The binder, a 69-residue minibinder, covered a surface where a helix ran into an exposed strand on its target, an FBD domain-containing protein from Ericales. That surface offered aromatic side chains to pack against and backbone groups to pair with. All structures and outcomes here were computed, and none was confirmed by experiment.

Target sequence: MVPIFVSLLYWQKLKIFEARISPDVGCLVISQLADWCKNMTEIRLHGSVLMEREVTCLVEGLSGLKILDVCESTLSCAALGIMLDGRLKCVREINVLHCKFVGNNGEDARADYLDFRVFRDEMLEKACGMKSLKKFVHCLEGTCLHCKNRSSENK

Starting binder sequence: MTLDEARALGEREAARIRAAYAGYGNPVVHVEEPYRNADGLVVLIITYRPNADEEDDPESILNYRMVFA

Predicted structure:
């Protein structure tokens, strides 16, 4: 982002960033937000693609973040683990409702019921361990009709 | 942040987006006029398509909504 490098003062005033960003520029946008927009309290990345690298930039660079909303996005399973690993000390709400979770090979994590159950249980335990987290919005605990219908619509 | 500053920032960001996608297609970028919300904070919204020639899919429309103190 050229304006961030030239106009750092303006970006220090950014409090809320909401975007749907394409996967091919997401890492750059997120890393620049993490480097320059230190006063942000709320990020909403709806319908986006977030892997380990993007989420690592967020948790390492935005210590004051109170709300992280990535609903209806595609997340790697490892990226969710990073969101919930405790580095977001101020976070009060994490929203991953209706996300598609992908594994190491890009496969849909919900395709294998037993593996997904292990993943779900691990993530719910991590979320319970985050003392600042007051609201964890998700559809991990059962078959989500919205996510199931989204897959059927593409057939 | 003043409204004039937000407008200038939006134009610079639009130029960056157009340059970033110039090799991929026919990018279209629209910057909405900045405004102050009810809390007195400045809102800047930029909407774009990386390639306007493939615009039949509503999910191809991308946006930034930024709120500044």
């Amino acid at each position: 982002m050229v304006p961030i490098f030239v106009s750092l003062l303006y970006w220090q005033k950014l409090k809320i960033f909401e975007a749907r960003i394409s996967p091919d520029v997401g890492c750059l946008v997120i890393s620049q937000l993490a480097d320059w927009c230190k006063n942000m309290t709320e990020i909403r990345l709806h319908g986006s693609v977030l892997m380990e690298r993007e989420v690592t930039c967020l948790v390492e660079g935005l210590s004051g973040l109170k709300i992280l909303d990535v609903c209806e996005s595609t997340l790697s399973c490892a990226a969710l683990g990073i969101m919930l690993d405790g580095r977001l000390k101020c976070v009060r709400e994490i929203n991953v409702l209706h996300c598609k979770f992908v594994g190491n090979n890009g496969e849909d994590a919900r395709a294998d019921y037993l593996d997904f159950r292990v993943f779900r249980d691990e993530m719910l335990e991590k979320a319970c361990g985050m003392k600042s987290l007051k609201k964890f919005v998700h559809c991990l605990e059962g078959t989500c009709l919205h996510c199931k219908n989204r897959s059927s619509e593409n057939k | 942040m003043t409204l004039d500053e937000a407008r200038a920032l939006g134009e610079r960001e639009a130029a960056r987006i157009r340059a970033a996608y110039a090799g991929y297609g026919n990018p279209v970028v629209h910057v909405e006029e900045p405004y102050r919300n009810a809390d007195g904070l400045v809102v800047l919204i930029i909407t774009y398509r990386p390639n306007a020639d493939e615009e039949d899919d509503p999910e191809s429309i991308l946006n930034y909504r930024m709120v500044f103190a």

The binder's fourth strand and tail lay along the target strand, with N63, R65, V67 and A69 making backbone hydrogen bonds to the stretch from target K13 to R20. Between them, binder Y64, M66 and F68 faced a patch that included target W11, L14 and F17. The binder's first helix reached target V2, S7, Y10 and W11. Each step made one edit to the parent sequence, meaning the best binder up to that point.

## Step 1: M1→Q

With M1→Q, at the binder's N-terminus, the modelled interaction got weaker. Methionine had rested against target Y10, whereas glutamine found no lasting partner. A polar amide was probably a poorer match for the ring than methionine's nonpolar chain.

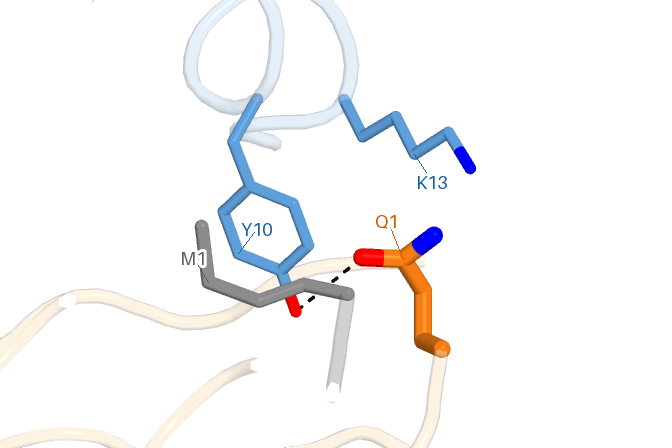
M1→Q near target Y10 and K13, with the old side chain in gray, the new one in orange and target residues in blue. In every panel, a dashed line is a polar contact in that particular model; only those that persist from model to model count as bonds in the text.

## Step 2: L62→V

L62→V, in the fourth strand, left predicted affinity about the same, and the parent sequence was kept. Leucine had leaned on target R20, which the shorter valine only grazed. Binder N63 lost its backbone bond to R20, and binder Y64 left target I21, without evident cost.

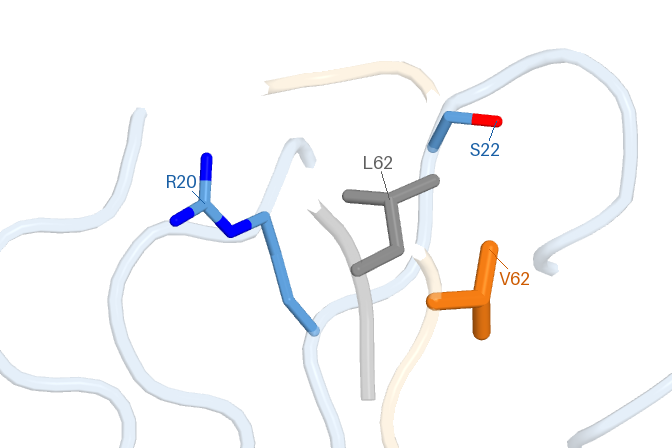
L62→V beside target R20 and S22.

## Step 3: Y64→R

Y64→R, in the same strand, brought a predicted gain and entered the parent sequence. Tyrosine had touched target F17 and I21; arginine kept only F17. Meanwhile, binder R12, E13 and R16 gained contacts with target V2, W11 and W36, respectively, so the benefit may have come from better seating of the first helix.

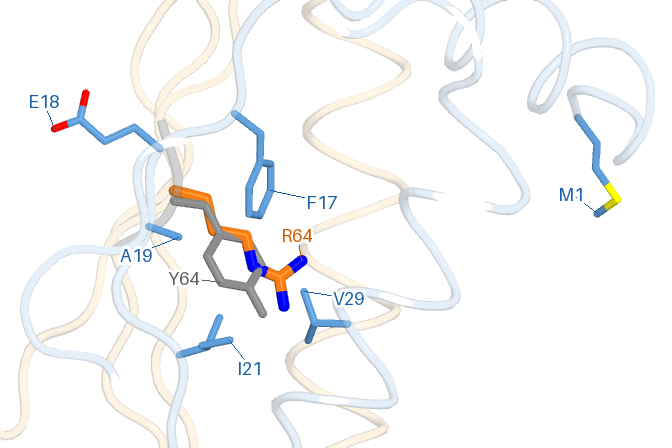
Y64→R among target F17, A19, I21 and V29.

## Step 4: M66→P

The calculation strongly disfavored M66→P, in the fourth strand. Methionine had nestled against target W11, L14 and F17, but the variant could not be placed reliably. Proline lacks a backbone NH and restricts the chain's geometry, so it probably distorted the strand as well as removing a long nonpolar side chain.

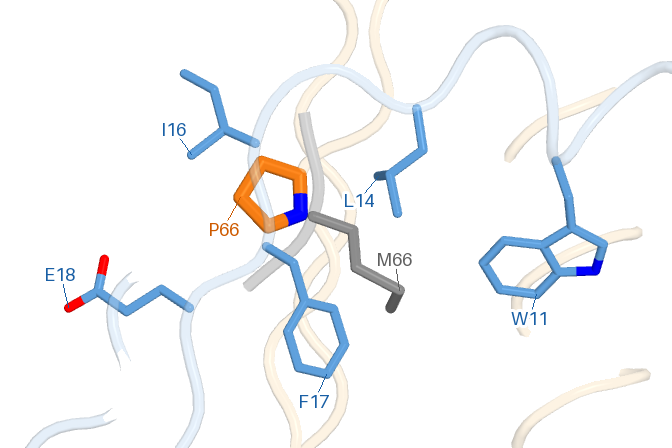
M66→P laid onto the parent's pose, near target W11, L14 and F17.

## Step 5: F68→L

Predicted affinity fell sharply with F68→L, at the strand's end. Phenylalanine had sat against target W11, K13 and L14; with leucine, the binding arrangement became uncertain. Being hydrophobic was apparently not enough without the ring's size and flat shape.

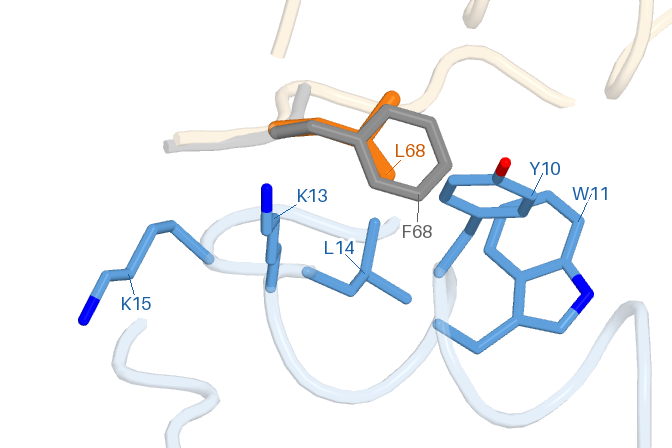
F68→L beside target W11, K13 and L14.

## Step 6: R65→Y

A large predicted loss followed R65→Y, also in the fourth strand. Tyrosine preserved the backbone bond and packing with target E18 but could not replace arginine's salt bridge. Losing that charge pair was a likely cause, although the binder helix also lost contacts with target V2, Y10 and W36.

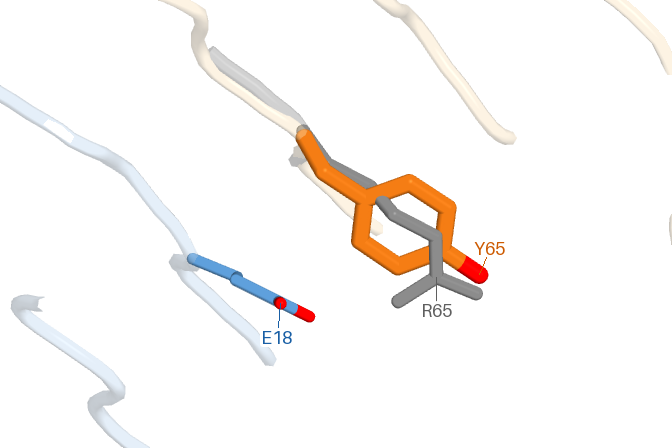
R65→Y next to target E18.

## Step 7: E13→D

E13→D, in the first helix, made the modelled interaction much weaker. Both side chains touched target W11. Binder R12 left target V2, while binder E5 gained a hydrogen bond to target Y10. Aspartate carries the same charge on a chain one carbon shorter, so reach may have mattered, but the contacts did not explain so large an effect.

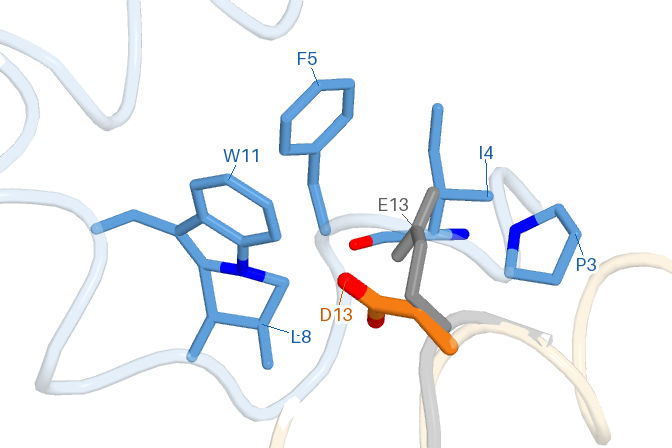
E13→D with target P3, I4, F5, L8 and W11.

## Step 8: M66→L

Back in the fourth strand, M66→L lowered predicted affinity. Leucine still met target W11, L14 and F17, and binder R64 picked up target A19, but the binder helix lost V2 and W36 on the target. The branched leucine may have fitted less easily than flexible methionine, shifting the binder.

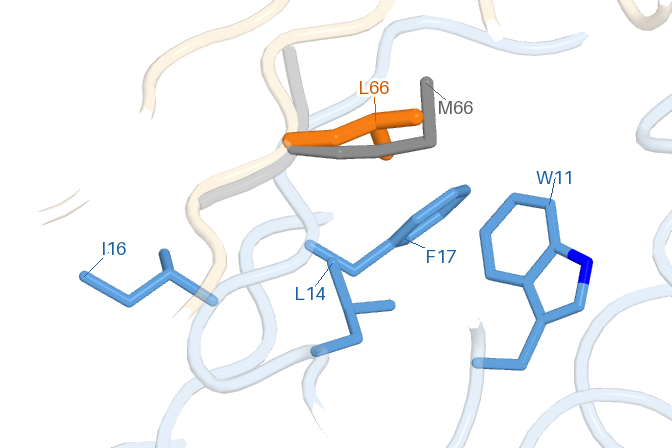
M66→L among target W11, L14, I16 and F17.

## Step 9: M66→E

M66→E produced a large predicted loss. Glutamate also reached target W11, L14 and F17, and the same helix contacts disappeared as with leucine. The greater penalty plausibly reflected the cost of taking a charged group out of water and into a nonpolar patch.

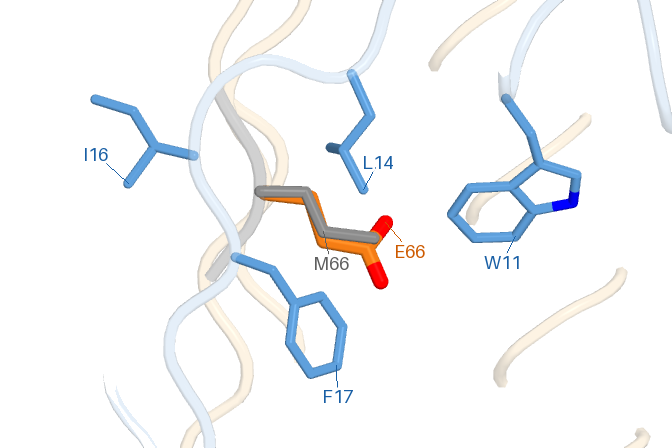
M66→E with target W11, L14, I16 and F17.

## Step 10: V67→P

One position along, V67→P was heavily disfavored by the calculation. Valine had touched target I16 and made backbone bonds with target K15 and I16. The variant had no dependable placement, probably because proline cannot donate the hydrogen bond needed for strand pairing.

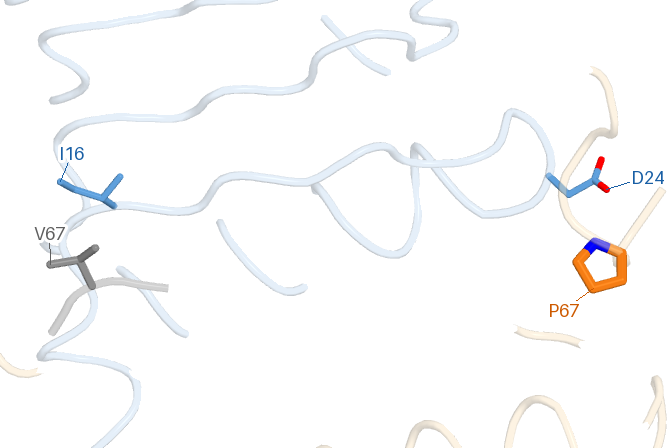
V67→P superimposed on the parent's pose, with target I16 and D24.

## Step 11: A69→V

At the binder's C-terminus, A69→V sent predicted affinity steeply down. Alanine had bonded to the backbone of target K13 and lain against target K15. Valine's extra bulk may have crowded this spot, though without a trustworthy arrangement there were no new contacts to support that idea.

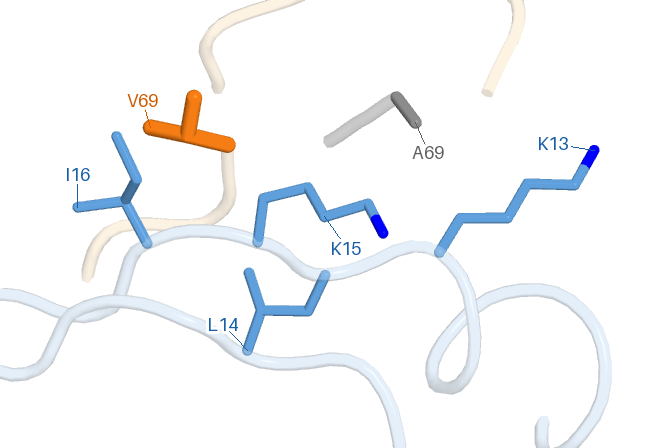
A69→V laid onto the parent's pose, near target K13 to I16.

## Step 12: F68→Y

The modelled interaction became far weaker with F68→Y. The variant could not be positioned with confidence, although it added only a hydroxyl to the ring that had met target W11, K13 and L14. Together with the leucine result, this suggested a site sensitive to both shape and polarity.

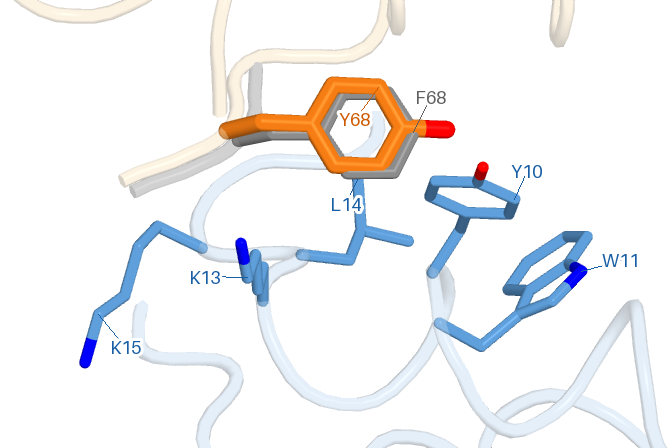
F68→Y near target W11, K13 and L14.

## Step 13: R12→M

Predicted affinity rose with R12→M, in the first helix, and the edit joined Y64→R in the parent sequence. Arginine had touched target V2; methionine settled against target P3 and S7. Binder E5 gained a hydrogen bond to target Y10, and binder L9 and R64 reached target S7 and A19, respectively. An uncharged, flexible chain probably let the two helices fit more snugly.

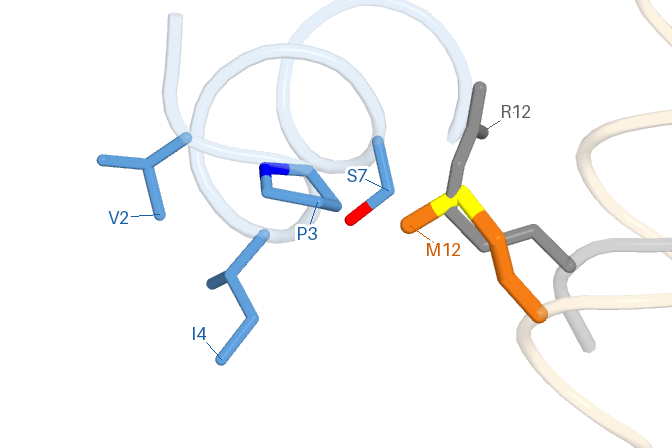
R12→M beside target V2, P3, I4 and S7.

## Step 14: R64→W

R64→W, in the fourth strand, was disfavored by the calculation. Tryptophan retained target F17 and A19, but binder E5 lost its bond to target Y10 and binder R16 left target W36. As with the original tyrosine, an aromatic ring here seemed to suit the helix's seating less well than arginine did.

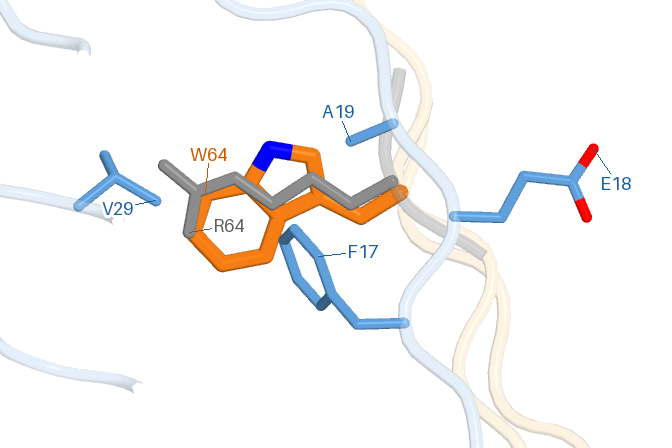
R64→W near target F17, E18, A19 and V29.

## Step 15: M66→A

With M66→A, predicted affinity fell a long way. Alanine merely brushed target L14 and I16, giving up methionine's packing on W11 and F17. Binder F68 gained target Y10, but the binder helix lost its packing on target S7 and its bond to Y10. A single methyl group was probably too small to cover the patch.

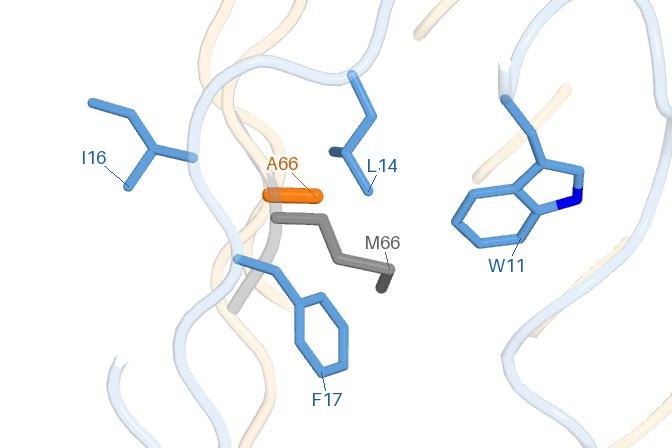
M66→A among target W11, L14, I16 and F17.

## Step 16: Y48→F

Y48→F, in the third strand, left the modelled interaction essentially unchanged and was not adopted. Tyrosine had only skimmed target R20 and I21, and phenylalanine made no persistent contact. The hydroxyl appeared dispensable, even though binder N63 lost its backbone bond to target R20.

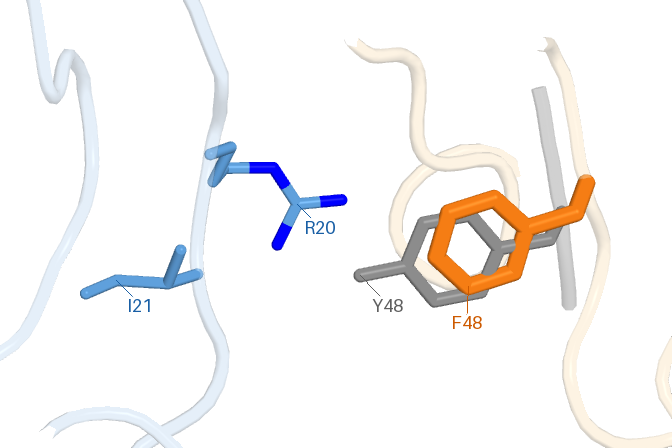
Y48→F near target R20 and I21.

## Step 17: I17→V

I17→V, in the first helix, gave a predicted loss. Neither residue consistently touched the target, yet binder R16 left target W36 and binder N63 lost its bond to target R20. The effect was presumably indirect, perhaps through looser packing within the binder.

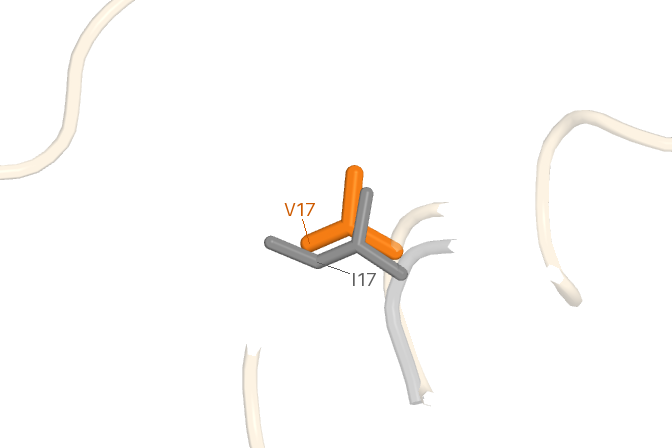
I17→V, with no target residue close enough to draw.

## Step 18: L62→V

Repeated on the updated parent sequence, L62→V weakened the modelled interaction. Leucine now lay against both target R20 and S22, and valine held neither. Binder Y21 also lost target V25, and binder N63 its bond to target R20. An edit that had once been neutral carried a cost, possibly because there was now more packing to lose.

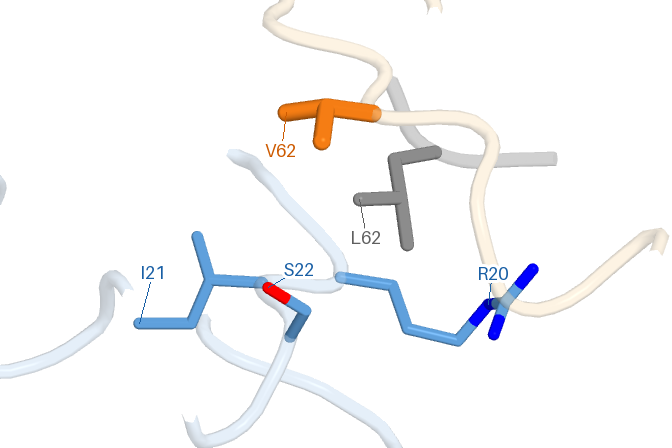
L62→V beside target R20, I21 and S22.

## What the predictions favored

The best design carried Y64→R and R12→M, and its confidently modelled interface represented a large predicted gain over the start.

Final binder sequence: MTLDEARALGEMEAARIRAAYAGYGNPVVHVEEPYRNADGLVVLIITYRPNADEEDDPESILNRRMVFA

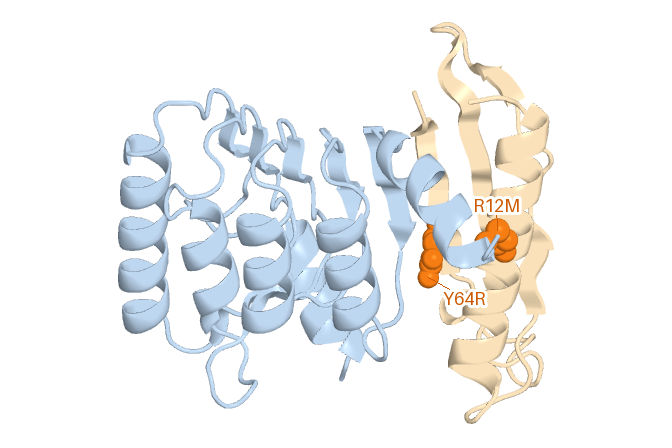
The final complex, with the target in pale blue, the binder in pale orange and side chains that differ from the start as orange spheres.

The predictions favored a binder strand paired with the target backbone through N63, R65, V67 and A69. Along it, they preferred flexible, nonpolar methionine at 66 and an unsubstituted phenyl ring at 68, both against target W11 and L14. They also preferred a positive charge at 65 opposite target E18, a small residue at 69, arginine over aromatics at 64 and, in the final context, leucine at 62. In the binder helix, they favored methionine at 12 against target P3 and S7, glutamate at 13 against target W11, and isoleucine at 17 as probable internal support.

The edits to avoid, by these calculations, were proline in the pairing strand, an acidic, branched or tiny side chain at 66, and loss of the charge at 65. Even the conservative-looking E13→D, F68→Y and A69→V brought large predicted losses.